Interviewer: An arginine stands out at this site on inosine/xanthosine triphosphatase from Bacillaceae, meeting both the acidic first helix of our minibinder and the loop that follows it.

The target sequence is: MITLAIGTKNPAKVFAVKETLLKEPIKMETVSAPSGVSDQPFSNNETKLGALNRAQYAREKIDADVGIGLEGGVYLHEGVYYLCNWGVMVTKDGQVYAASGLSLPLPREYTTGLEAGKELSHIIGNDIGKKDGAVGLLTNGRITRKRMFAHIVESCYGMYQFNQ

The binder starts as: MKKLDLTEEQKEDILSVLKEDLADGGPGYAYYLSTDPEDPDTIYLDPEKAKEYFEYLKNNKEAYEEFNSSGLSLTEEDIKKYLGL

A model of the two together, with the target as the first chain:
């Protein structure tokens, strides 16, 4: 039985971690962890750093065996903004396991708002109120927010297991 | 809009989650909570959007389980009190 600190209290992210690792011998605790990056991460590097910071803070805060952090953001590639998501798992002895998840291009009309520094949910507006947020909206309901985060959690935990 | 009367712990948790939802393009708190740029420590609730969201939770078992999984200090009962339910 290992202890896992989850570096967020965000319901969607917490549920994804708990459900994905439900059958694992893991005791879990949530921690409100700061990202240490901007409120709207604008690159893969910044988004990954946010996830790392949340994982490290949470693990240290409760002295857990492992910490996990999840962070969403955007990045610019060949003139098009993409949604990105990162997860990072850290161990007490300093191991780091990072994975990116779903990336998809954002509609061109979002560009002006993003470059003005607006958060993604504000740009999308009331349509975001449907259950699965940006990822659900832009994939016509085919990919849920939960599945998006779960894939990252699976990846981080799998890499952790492989290296034990 | 209704101004929420929150403990410091509730405020910290909610602001953290709200910022995450806003950045991730998520629904959740970003759908029915907001802050004022001139007073970012004050959190407001949109009663009509909140009622709609909680009706959605009643009709979606997985969304309800998700809402209750996180250990947030602002509970469904707290929000219902602000809505007069």
């Amino acid at each position: 039985m290992i202890t896992l600190a989850i570096g967020t209290k965000n319901p969607a992210k917490v549920f994804a971690v708990k459900e994905t690792l439900l059958k694992e011998p893991i005791k879990m605790e949530t921690v409100s962890a700061p990202s240490g990056v901007s409120d709207q991460p604008f690159s893969n590097n910044e988004t990954k750093l946010g996830a790392l910071n949340r994982a490290q803070y949470a693990r240290e805060k409760i002295d857990a065996d492992v910490g996990i952090g999840l962070e969403g953001g955007v990045y610019l590639h060949e003139g098009v903004y993409y949604l990105c998501n990162w997860g990072v798992m850290v161990t007490k002895d300093g191991q780091v396991y990072a994975a990116s998840g779903l990336s998809l291009p954002l509609p061109r009309e979002y560009t002006t708002g993003l470059e003005a520094g607006k958060e993604l949910s504000h740009i999308i507006g009331n349509d975001i109120g449907k259950k699965d947020g940006a990822v659900g909206l832009l994939t016509n309901g085919r990919i849920t927010r939960k599945r998006m985060f779960a894939h990252i959690v699976e990846s981080c935990y799998g890499m952790y297991q492989f290296n034990q | 809009m209704k101004k929420l009367d929150l403990t410091e712990e509730q405020k910290e948790d909610i602001l953290s989650v709200l910022k995450e939802d806003l950045a991730d393009g998520g629904p959740g708190y970003a759908y029915y909570l907001s802050t004022d740029p001139e007073d970012p420590d004050t959190i407001y609730l949109d009663p009509e959007k909140a009622k709609e969201y909680f009706e959605y939770l009643k009709n979606n078992k997985e969304a309800y389980e998700e809402f209750n999984s996180s250990g947030l200090s602002l509970t469904e009962e707290d929000i219902k009190k602000y809505l007069g339910l």

That arginine is R145. What surrounds it?

Designer: The binder's first helix also pairs with target K13 and R54, while its third helix and the next loop cover target P11 and F15. All the structures and binding effects I describe are computed predictions, not measurements.

Interviewer: What do G25I and S70I do together?

Designer: Predicted binding is far weaker. Binder S70, in the loop after helix 3, hydrogen-bonds to the backbone of target K9, which an isoleucine side chain cannot do. Loop position 25 trades its backbone bond with target A134 for one with R145. Either spot may be too tight for a branched side chain.

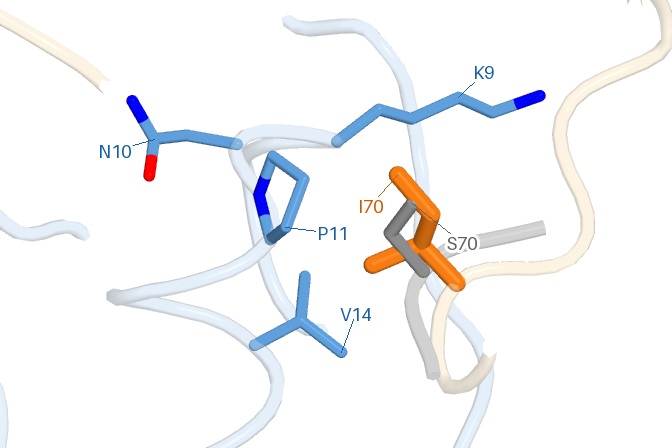
S70I beside target K9, P11 and V14, with the old side chain gray, the new one orange and target residues blue. Throughout, dashed lines are the polar contacts of just the one model drawn; the discussion ignores those that don't recur across predictions.

Interviewer: How about P27T?

Designer: It leaves predicted binding about the same. The loop proline rests against target K131, G133 and R145, whereas threonine only grazes N126. That packing seems dispensable, and the starting design remains the current lead.

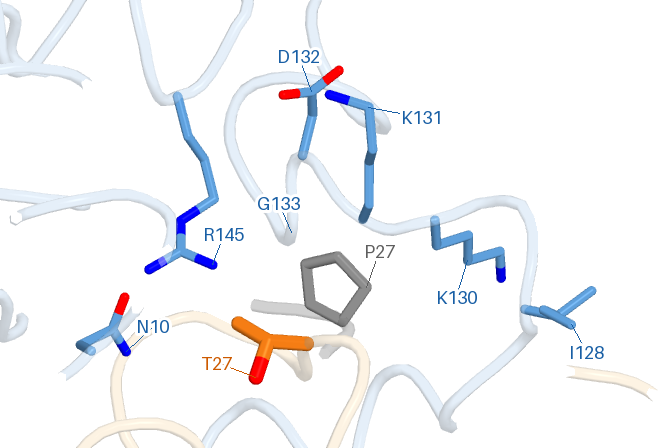
P27T near target K131, G133 and R145.

Interviewer: And E20L with D24E, in helix 1?

Designer: That variant is predicted to bind more weakly. Leucine still touches target R54 but gives up the glutamate's salt bridges to K13 and R54 and its hydrogen bond to T8. Binder E24 keeps the bridge to target K13, loses R145 and reaches F149. I suspect the missing charge, though the mutations aren't separated here.

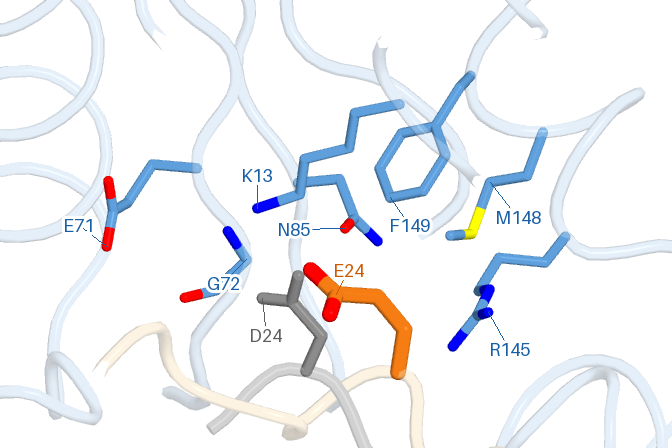
D24E among target K13, G72, R145 and F149.

Interviewer: What happens with S70K alone?

Designer: Weaker binding is predicted. The serine nestles against target K9, P11 and V14, while lysine merely brushes K18 and T30. A long, positive side chain probably fits poorly in this small niche flanked by lysines.

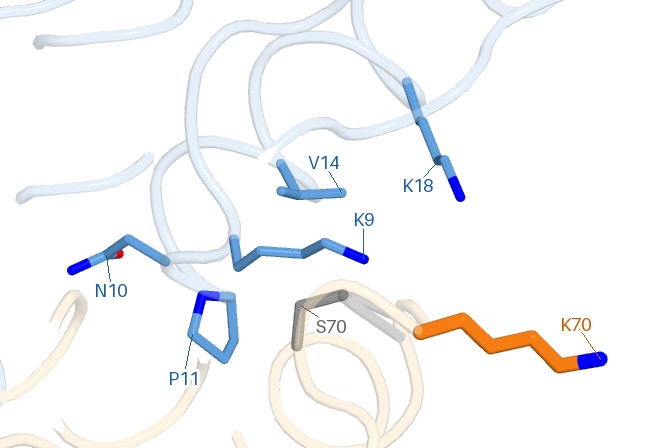
S70K with target K9, P11, V14 and K18.

Interviewer: What about D24N plus E66W?

Designer: Predicted binding comes out weaker. Asparagine resembles aspartate in size but is neutral, and the salt bridges to target K13 and R145 disappear. In helix 3, tryptophan covers target P11, A12 and F15 as glutamate does, so lost charge pairing at position 24 looks the likelier cause.

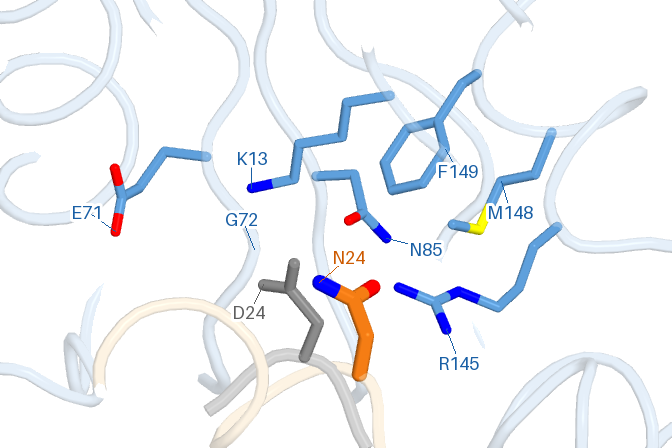
D24N beside target K13, G72 and R145.

Interviewer: And L22R with D24E?

Designer: Predicted binding is stronger, and this variant becomes the current lead. Binder R22 preserves the backbone bonds to target L120 and S121 and replaces a hydrophobic side chain beside target E119 with a positive one, plausibly a better match. Binder E24 retains the bridges to target K13 and R145, lies against F149, and takes over the A134 backbone bond from binder G25. Either mutation could be responsible.

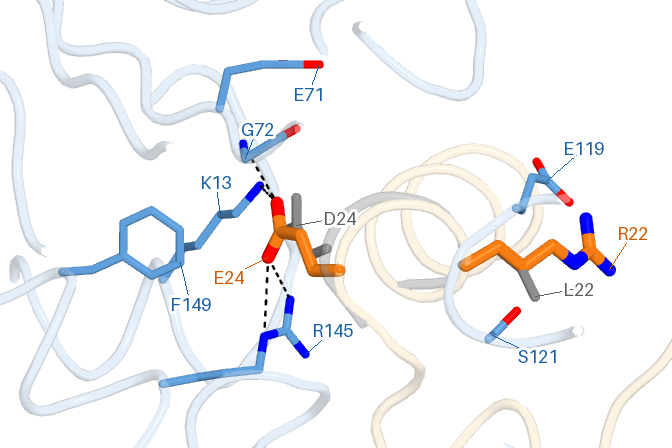
D24E and L22R with target K13, E119, S121, R145 and F149.

Interviewer: What comes of D13E with F67Y?

Designer: The pair strengthens predicted binding, and both mutations join the current lead. In helix 1, E13 keeps the salt bridge to target K9, while the hydrogen bond to target S32 passes to binder E12. In helix 3, Y67 grazes target P11, where phenylalanine has no lasting contact. These small shifts don't clearly explain the gain.

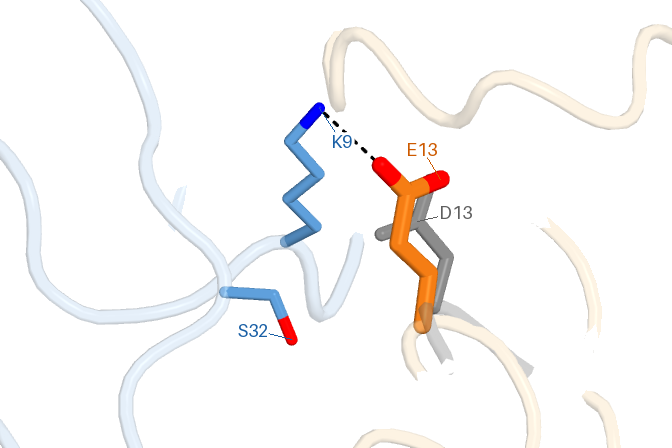
D13E next to target K9 and S32.

Interviewer: What if E24D restores the aspartate?

Designer: Predicted binding is essentially unchanged, so E24 stays. The shorter acid loses touch with target G72 and F149 but still bridges K13 and R145. Charge seems to matter more than length here, which suggests that L22R supplies the gain in the earlier pair.

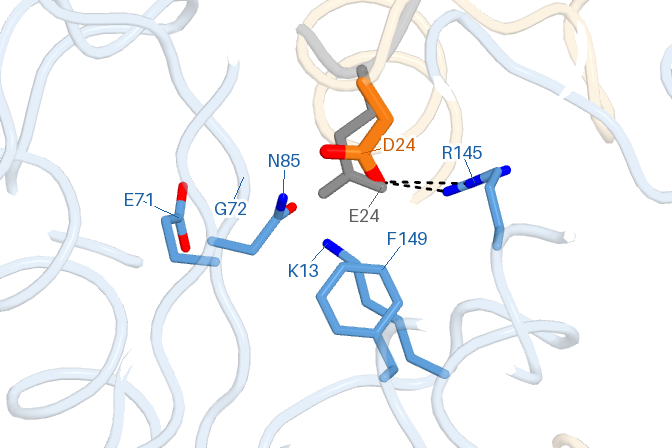
E24D among target K13, G72, R145 and F149.

Interviewer: How does E66N fare?

Designer: It weakens predicted binding. Asparagine stays against target P11 and F15 but loses A12, and binder S69 drops its hydrogen bond to the P11 backbone. The shorter side chain may cover this patch less well.

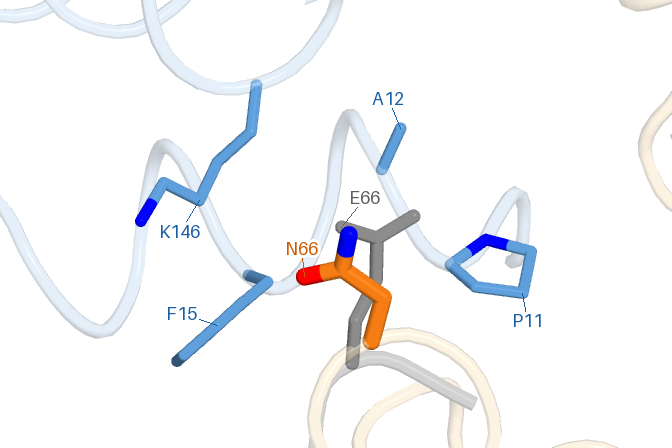
E66N facing target P11, A12 and F15.

Interviewer: And E24K together with G25E?

Designer: Much weaker binding is expected. The salt bridges from position 24 vanish, and although lysine reaches target N85, M148 and F149, its positive charge sits near K13. Binder E25 presses on target S121, where glycine only skims the surface. Repulsion is a likely cause, perhaps compounded by crowding in the loop.

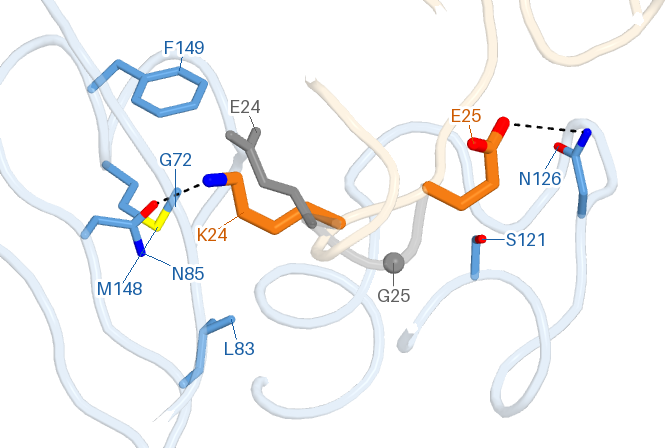
E24K and G25E with target N85, S121, M148 and F149.

Interviewer: What does S70F do?

Designer: On its own, it makes predicted binding far weaker. The ring touches target P11 but loses the serine's contacts with K9 and T30, and neighboring binder S69 loses its backbone bond to target K18. I infer that bulk pushes this loop out of place.

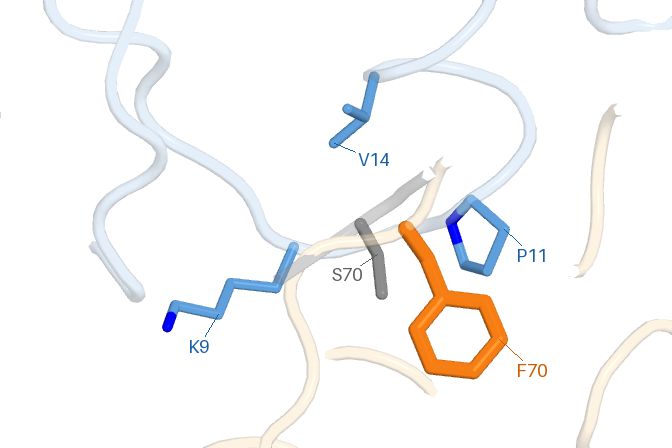
S70F beside target K9, P11 and V14.

Interviewer: How about G26H and E66I?

Designer: Predicted binding holds about level, and neither is kept. Loop residue H26 hydrogen-bonds to the backbone of target G133 and leans on R145, where glycine makes little contact. Binder I66 keeps target P11, A12 and F15 and adds K146. Coverage may therefore matter more than charge at position 66, although the mutations could offset each other.

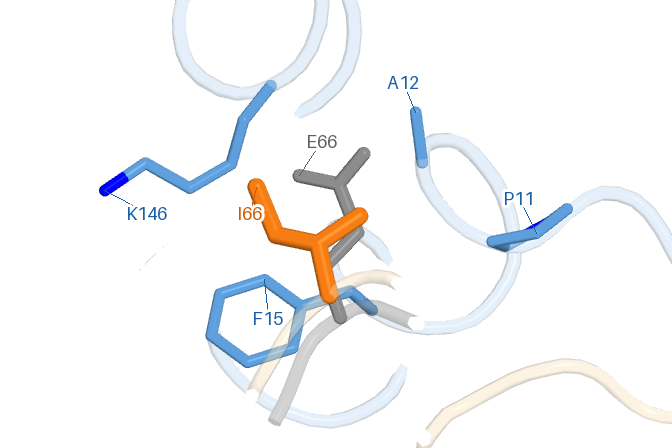
E66I with target P11, A12, F15 and K146.

Interviewer: And Y31N with E65M?

Designer: There is no real change in predicted binding, so the current lead stands. Loop position 31 shifts from target N126 and D127 to I128. In helix 3, methionine lies on target F15 as glutamate does, presumably because both offer the ring a stretch of hydrocarbon.

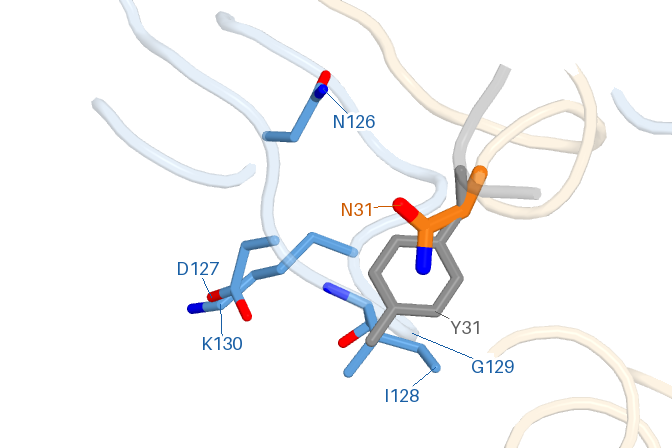
Y31N near target N126, D127 and I128.

Interviewer: What about Y31Q with S70D?

Designer: The prediction is weaker binding. Glutamine exchanges the tyrosine's packing for a hydrogen bond to the backbone of target G129. Aspartate loses target K9, P11 and T30 and finds no stable partner. Given the other variants at position 70, I suspect S70D, though Y31Q may contribute.

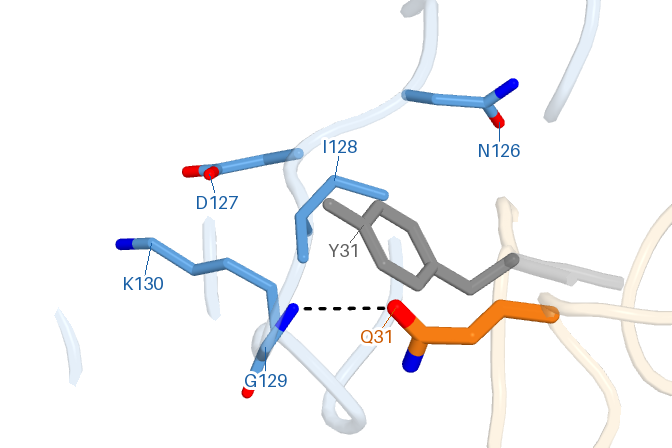
Y31Q near target N126, D127 and G129.

Interviewer: What is the effect of Y67W?

Designer: Predicted binding stays much the same, and Y67 remains. Either ring only brushes target P11, so a larger one apparently has little to add.

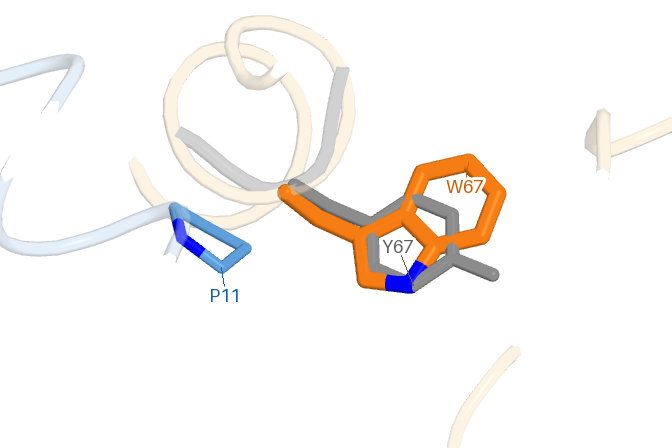
Y67W beside target P11.

Interviewer: And G71D?

Designer: This variant has stronger predicted binding and becomes the current lead. Loop position 71 keeps its backbone hydrogen bond to target K9, while binder S70 regains its bond to the K9 backbone and gives up the one to T30. Aspartate may steady the loop or complement the nearby positive charge, though it shows no salt bridge.

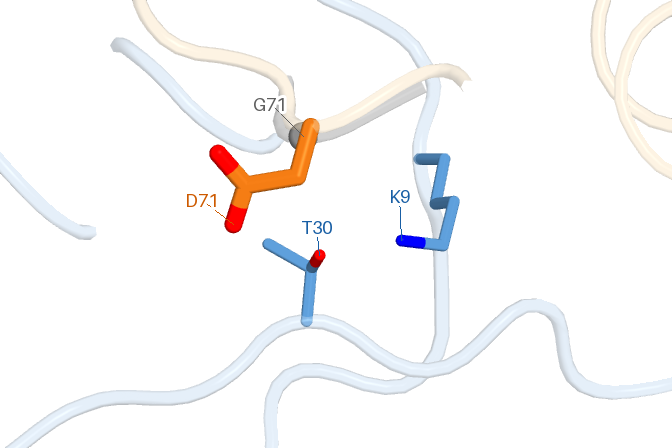
G71D with target K9 and T30.

Interviewer: Which design is best overall?

Designer: The one carrying D13E, L22R, D24E, F67Y and G71D. Its predicted binding is far stronger than the starting design's, and its interface is modelled with confidence.

Its sequence is: MKKLDLTEEQKEEILSVLKEDRAEGGPGYAYYLSTDPEDPDTIYLDPEKAKEYFEYLKNNKEAYEEYNSSDLSLTEEDIKKYLGL

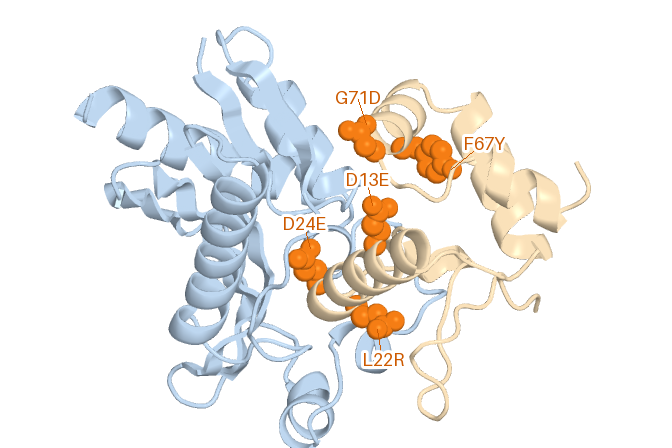
The whole final complex, with the target pale blue, the binder pale orange and side chains that differ from the start as orange spheres.

Interviewer: So what does this target want from a binder?

Designer: The predictions favor acids on helix 1 facing the target's basic residues: binder E20 toward K13 and R54, and either glutamate or aspartate at 24 toward K13 and R145. They also appear to favor arginine at 22, beside target E119. Binder E13 and Y67 are supported only as a pair.

Across the interface, they favor a side chain at 66 that spans target P11, A12 and F15, then a small, hydrogen-bonding serine at 70 and aspartate at 71 beside target K9. Binder positions 27, 31 and 65 look more tolerant. The predictions argue against removing the charge at 20 or 24, reversing it at 24, or enlarging G25, though that evidence comes from paired mutations. The clearest thing to avoid is replacing S70, since every variant that does so has weaker predicted binding.